The target is a DUF4440 domain-containing protein from Maritimibacter: MTSLDDTPAAESLWAEEENFWLEGPDFYRAHMVPDAVMDFPEPTGLLKGEQVLNALENAPRWDSVSFFDRDVEKLGNKARLTYRAEGKRDGVAAYVAKCESVYVKSAGDWLLTCHKQVPLER

The starting binder is a nanobody, numbered sequentially along its chain: ELQLVESGGGLVQAGGSLTVSCAASGFIFRNYMMHWSRQAPGKERELVATILTDGSTNYADTVKGRFTISRDNAKNTLYLQMNSLKPEDTAMYYCARTEFPDYQKTYWGQGTQVTVSG

This is the structural model for those sequences.
Amino acid sequence: MTSLDDTPAAESLWAEEENFWLEGPDFYRAHMVPDAVMDFPEPTGLLKGEQVLNALENAPRWDSVSFFDRDVEKLGNKARLTYRAEGKRDGVAAYVAKCESVYVKSAGDWLLTCHKQVPLER
Amino acid sequence: ELQLVESGGGLVQAGGSLTVSCAASGFIFRNYMMHWSRQAPGKERELVATILTDGSTNYADTVKGRFTISRDNAKNTLYLQMNSLKPEDTAMYYCARTEFPDYQKTYWGQGTQVTVSG
């Protein structure tokens, strides 16, 4: 069980997941499917495809993020990541959320297809 | 100082129409996605509609086809056109701005009451 979380493929997915927290719209365009769906806390809510990129245009990014309780479940060409995130940004209390991301393997690359955040205590 | 001021609420009969507005000040309005949410008595606040900076929109399933969110960036004003109103649309309607991605920094107006009779 734990050996799957330490494989080179699993660590590549976790590095990619981290970059979705830290990086901007160019990274998203290159690493998500065009019709990816992201379910953010209200009132932001569900954003699809180009809406995700639009939301990022003027948005600050997290300065750092830590992942806890990480788990990777692979089934065929899909991988599901579940984790608890702690995101930090200057001048703001830490953001804690339970998260899920699903990737699909396409032409040798893992691309994000969906992501969900559910905030924990604030 | 950031302010969001809703107006245009009132009493309307079922099947009728109403437009509510939100005047925004204290920030660069065109740079932010904006939201309408509502809260009926005894219920939690729920998202009604979102409009992004490129004009694309999302709607709650309960209002799709009946409500239209729009914005006028020259007037710093957000709108919600509500058609085919039902008694279950009765709620306080709130204009909102979030600071994506930090959701704990949601800025809310004071709300405008919409009451649908019949």

All structures and outcomes here are computed predictions rather than measurements, and real binding may differ.

The first design is N31Y+D54E, and of the two, the starting nanobody is predicted to bind better than this variant. Binder position 31, in CDR1, has no stable target contact with either side chain. In CDR2, E54 rests against target N54 as the aspartate did, and binder S56 gains a hydrogen bond to target Q51. These contacts don't explain the drop. The starting sequence remains the current lead.

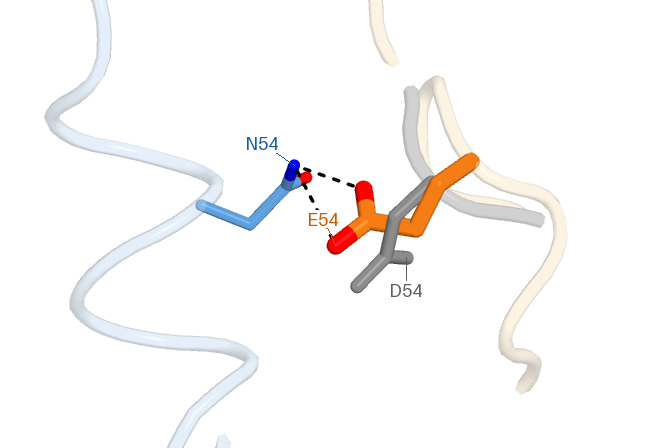
D54E beside target N54, with the old side chain in gray, the new one in orange and the target in blue. In every panel, a dashed line is a polar contact in that particular model; some don't hold up in repeat predictions, and the text doesn't count them.

If F100L+Q104R is introduced in CDR3, predicted binding improves. Binder F100 lay against target F40, T44, A55 and L56, and the smaller leucine keeps only A55. But where Q104 just grazed target V92 and A93, R104 hydrogen-bonds to the backbone of target A93 and A94 and leans on Y95. Arginine's reach and hydrogen-bond donors suit exposed backbone carbonyls, which plausibly outweighs the loss at 100. Both replacements carry forward.

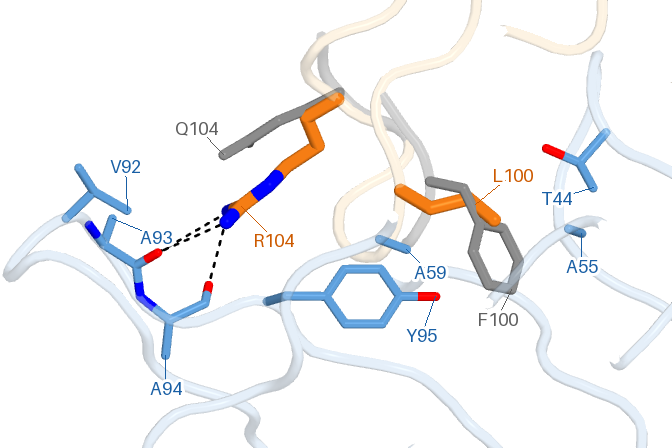
F100L+Q104R with target A55, A93, A94 and Y95.

With N58T+L100I, the interaction is predicted to be strongly disfavoured. Binder N58, in CDR2, was hydrogen-bonded to target Q51 and the backbone of L46, while binder L100 touched target A55. The variant cannot be placed reliably on the target. Threonine may be too short for those bonds, and both new side chains branch near the backbone, which could hinder the fit. Neither is kept.

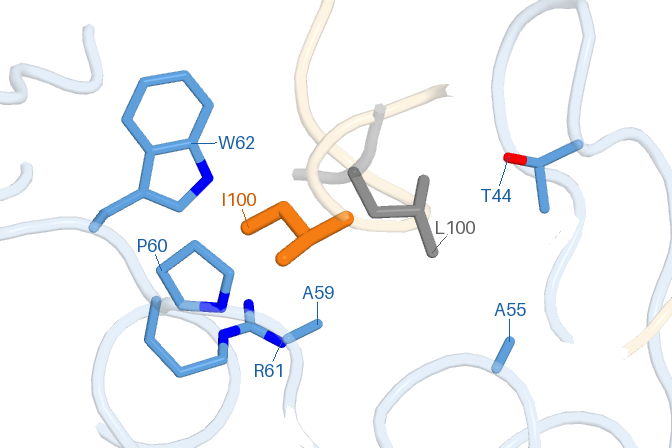
L100I among target T44, A55, A59 and W62.

Between the current lead and N31Y+N58R+L100F, the better predicted binder is the variant. Binder Y31 settles against target N58, which the asparagine only brushed. Binder R58 keeps the bond to the target's L46 backbone and trades Q51 for the T44 backbone, while binder S56 picks up Q51. The restored F100 again covers target F40, T44, A55 and L56, although binder H35 loses its bond to the target's P43 backbone. Any of the replacements could contribute, and all three enter the current lead.

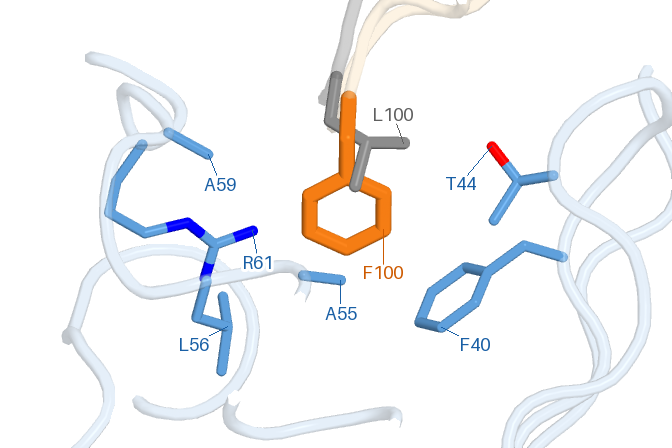
L100F with target F40, T44, A55 and L56.

Introduce Y31F+R104Q, and predicted binding is badly impaired. Binder F31 still lies against target N58. Q104 still touches target Y95 but lacks arginine's bonds to the A93 and A94 backbone. Those bonds are the likelier cause, since the opposite swap was part of an earlier gain, though the missing hydroxyl at 31 can't be excluded. The current lead stays.

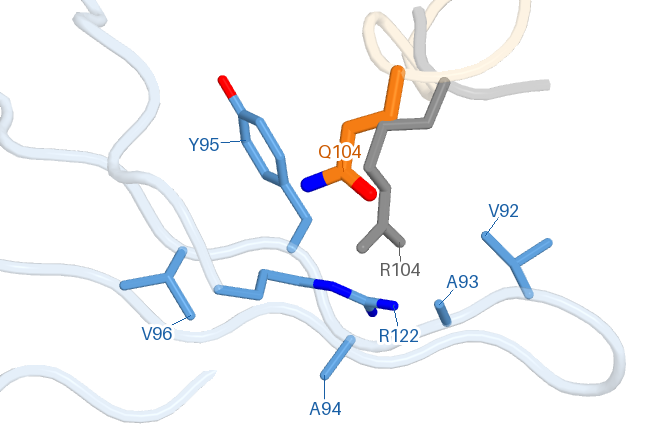
R104Q beside target V92, A93, A94 and Y95.

Under Y31T+D54K+F100V, binding is expected to be heavily disfavoured. Binder T31 swaps a ring contact with target N58 for a hydrogen bond, and K54 makes fuller contact with target N54 than the aspartate did. V100 touches only target A59, leaving the F40, T44, A55 and L56 patch. Valine is probably too small to span that largely nonpolar surface, though the other replacements may share the blame. The design is dropped.

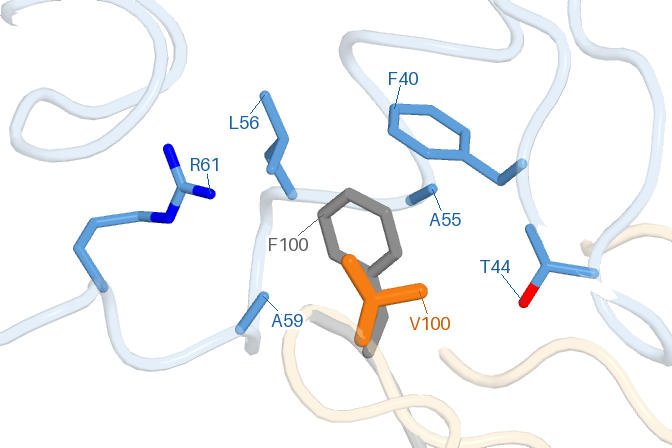
F100V with target F40, T44, A55, L56 and A59.

Set against T53A+P101V, the current lead is by far the better predicted binder. In CDR2, alanine loses T53's faint contact with target N54. In CDR3, V101 meets target P60 and W62 just as proline did. Elsewhere, binder T98 loses target T44 and binder K105 loses a salt bridge to target D90, but other contacts form. Proline's rigidity may help shape the loop; the contacts alone give no clear answer.

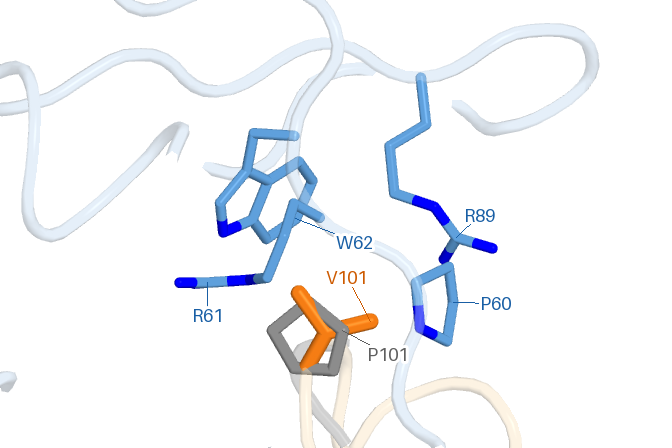
P101V near target P60, R61, W62 and R89.

If L52V+T98D+Y103L goes in, the predicted verdict is severe impairment, with no trustworthy pose. In the current lead, L52 in CDR2 sits against target L47 and Q51. In CDR3, T98 meets target P43 and T44, and Y103 meets target P41, Y95 and P119. Smaller side chains at 52 and 103 could leave gaps, and a charge at 98 could be costly to bury beside a proline. None is retained.

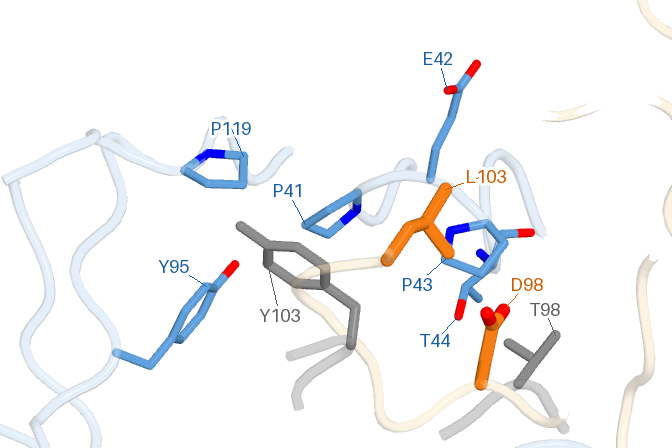
T98D+Y103L, with the variant laid onto the earlier design's pose, near target P41, P43, T44, Y95 and P119.

With L52I+Y103Q, the modelled interaction is disfavoured. Binder I52 only skims target L47 and Q51, where leucine made firmer contact. Q103 keeps target P41 but gives up Y95 and P119. Aromatic rings pair well with prolines and other rings, so glutamine is plausibly a poorer match here. The current lead is unchanged.

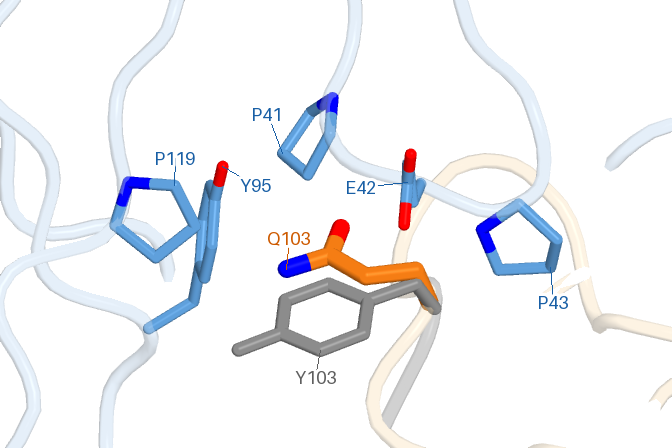
Y103Q with target P41, Y95 and P119.

Of the current lead and Y31Q+F100H, the lead is predicted to bind far better. Binder Q31 keeps contact with target N58 and adds a hydrogen bond to it. H100 loses phenylalanine's hold on the nonpolar patch and merely grazes target T44, A59 and P60, while binder P101 shifts from target P60 and W62 to F40. A smaller, more polar ring seems a poor substitute at 100.

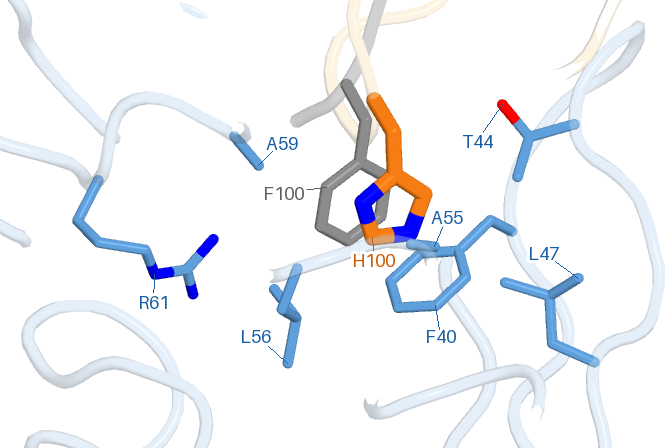
F100H among target F40, T44, A55, L56 and A59.

Adding H35M+D54L is expected to impair binding greatly, and no dependable complex emerges. Binder H35, in CDR1, rested on target P43, while D54 lightly touched target Q51 and N54. Flexible methionine may fit the proline less well than a ring, and leucine cannot hydrogen-bond to those amides through its side chain, but both explanations are guesses. The design is set aside.

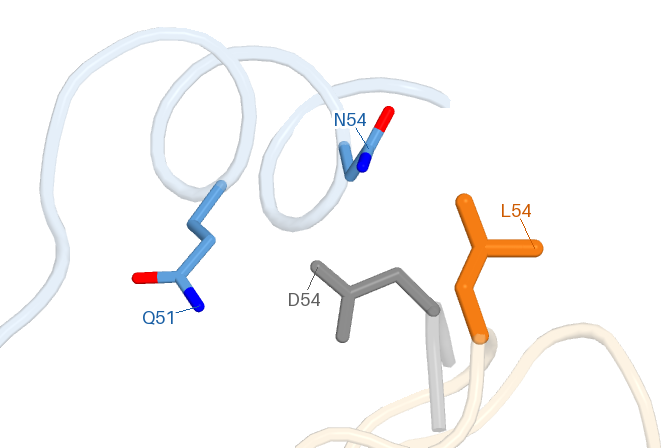
D54L, with the variant laid onto the earlier design's pose, beside target Q51 and N54.

Under E99Q+D102L, the interaction is predicted to be sharply disfavoured, and the binder's placement becomes uncertain. These CDR3 residues had modest contacts, E99 brushing target T44 and D102 lying against target W62. Both formed salt bridges with target R89 in the starting complex, so their negative charge may matter near that arginine even without a steady bridge. The current lead keeps both acids.

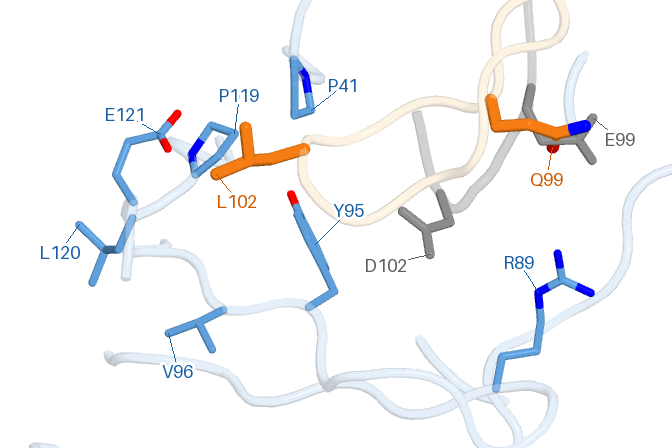
E99Q+D102L, with the variant laid onto the earlier design's pose, shown with target P41, R89, Y95 and P119.

Compared with M33T+K105S, the current lead is much the better binder in the prediction. In CDR1, the shorter T33 loses methionine's contact with target T44. In CDR3, K105 had a salt bridge to target D90 but also sat near the positive R89. Serine removes both attraction and repulsion, and hardly reaches target R89 and V92. Binder L52 and T98 also lose contacts, so the shorter side chains may leave the interface too loose.

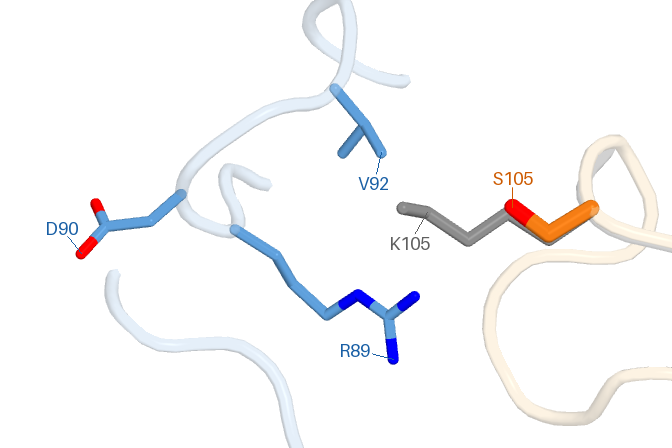
K105S beside target R89, D90 and V92.

If L52Q+K105Q is introduced, the computed verdict is improvement. Binder Q52 gives up leucine's contact with target L47 but stays against Q51 and now hydrogen-bonds to it. Q105 loses the bridge to target D90, escapes the repulsion from R89 and rests on V92. Glutamine is neutral like serine but longer, which may explain the fuller contact. Either replacement could drive the gain, and both join the current lead.

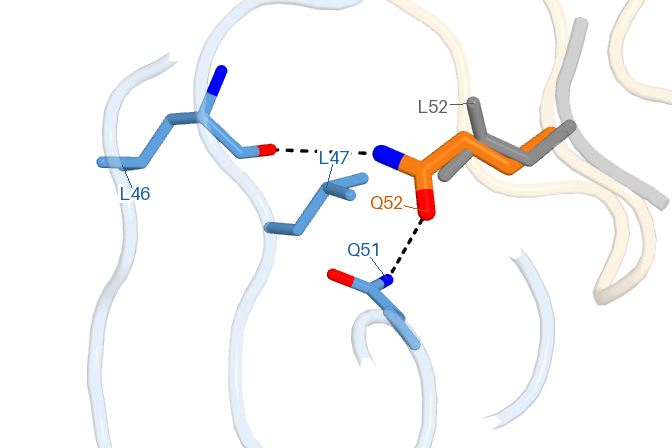
L52Q with target L46, L47 and Q51.

With Y32N+R58G+T98I, binding is predicted to be strongly disfavoured, and no convincing pose is found. Binder Y32, in CDR1, only grazed target N58, but R58 bonded to the target's T44 and L46 backbone, and T98 sat against target P43 and T44. Glycine has no side chain to make arginine's bonds, and isoleucine may crowd the target loop. The current lead holds.

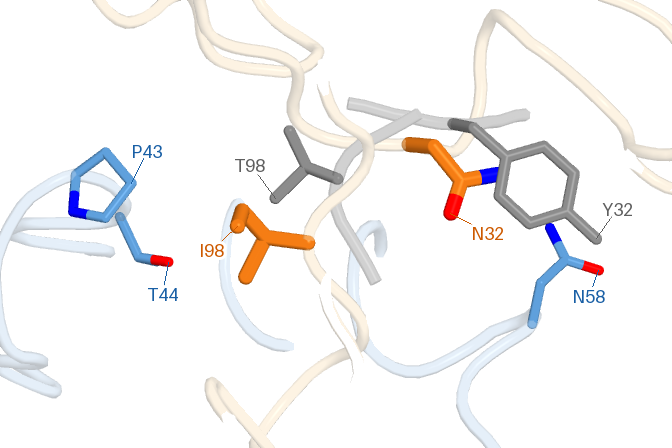
Y32N+T98I with target P43, T44 and N58.

Between the current lead and H35I+D54Y, the lead is the far better predicted binder. Binder I35 still touches target P43. Y54 lies against target N54 and E57 but forfeits the hydrogen bond D54 now makes to target Q51, and binder Q52 loses Q51 as well. Disrupting this polar cluster is a plausible cause, despite a new salt bridge from binder R58 to target E42.

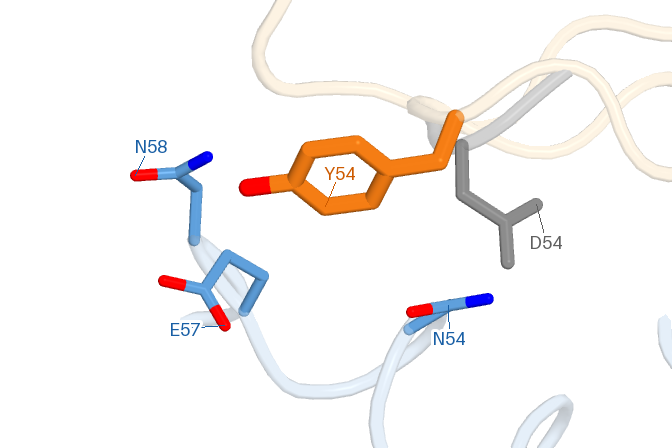
D54Y, with the old binder laid onto the new pose, near target N54, E57 and N58.

Bring in R58S+F100Y+Y103M, and predicted binding suffers greatly, leaving no reliable arrangement to inspect. Serine is probably too short for R58's bonds to the target's T44 and L46 backbone. Y100 would bring a hydroxyl to the patch around target F40 and L56, and M103 lacks the ring that lay against target P41 and P119. Their effects can't be separated, and none is kept.

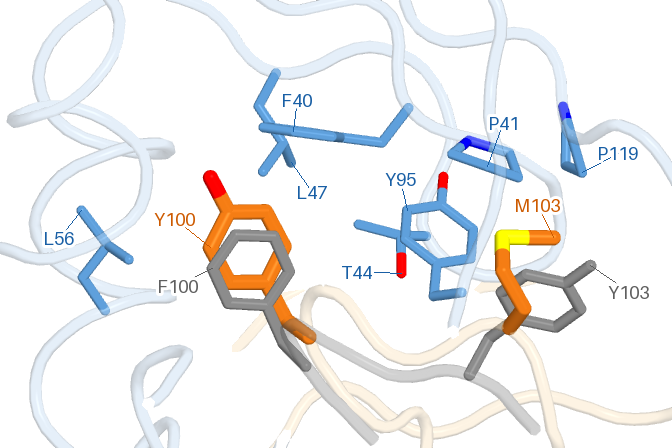
F100Y+Y103M with target F40, P41, L56, Y95 and P119.

The best design overall is N31Y+L52Q+N58R+Q104R+K105Q, predicted to bind far better than the starting nanobody: ELQLVESGGGLVQAGGSLTVSCAASGFIFRYYMMHWSRQAPGKERELVATIQTDGSTRYADTVKGRFTISRDNAKNTLYLQMNSLKPEDTAMYYCARTEFPDYRQTYWGQGTQVTVSG

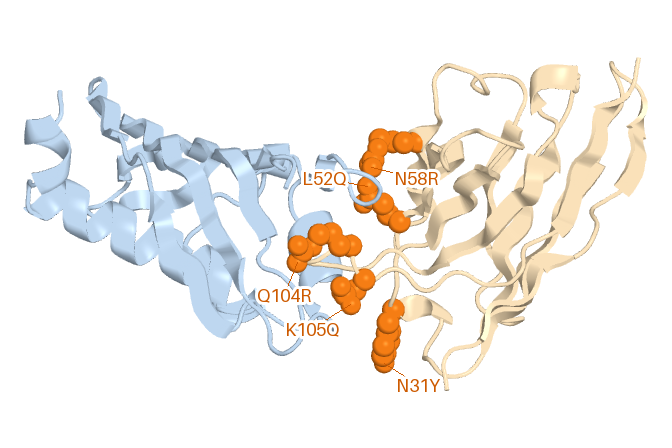
The whole final complex, with the target in pale blue, the binder in pale orange and the side chains that differ from the start as orange spheres.

Since every design changes several residues at once, preferences at single positions are inferences. In CDR3, the predictions favour rings against the target's nonpolar surfaces: binder F100 on target F40, T44, A55 and L56, binder P101 on target P60 and W62, and binder Y103 on target P41 and P119. Binder M33, H35, L47, T50 and T98 gather around target P43 and T44, and binder Y31 adds a contact with target N58.

The favoured polar contacts come from long hydrogen-bond donors that reach the target's backbone, binder R58 to T44 and L46 and binder R104 to A93 and A94, together with binder Q52, D54 and S56 around target Q51. Near target R89, the predictions favour keeping the binder's acidic E99 and D102, with a neutral glutamine at 105 that reaches target V92.

On the same evidence, the things to avoid in the binder are beta-branched or polar side chains at 100, short ones at 58, loss of the rings at 35, 101 and 103, charge or extra bulk at 98, and larger residues in place of D54.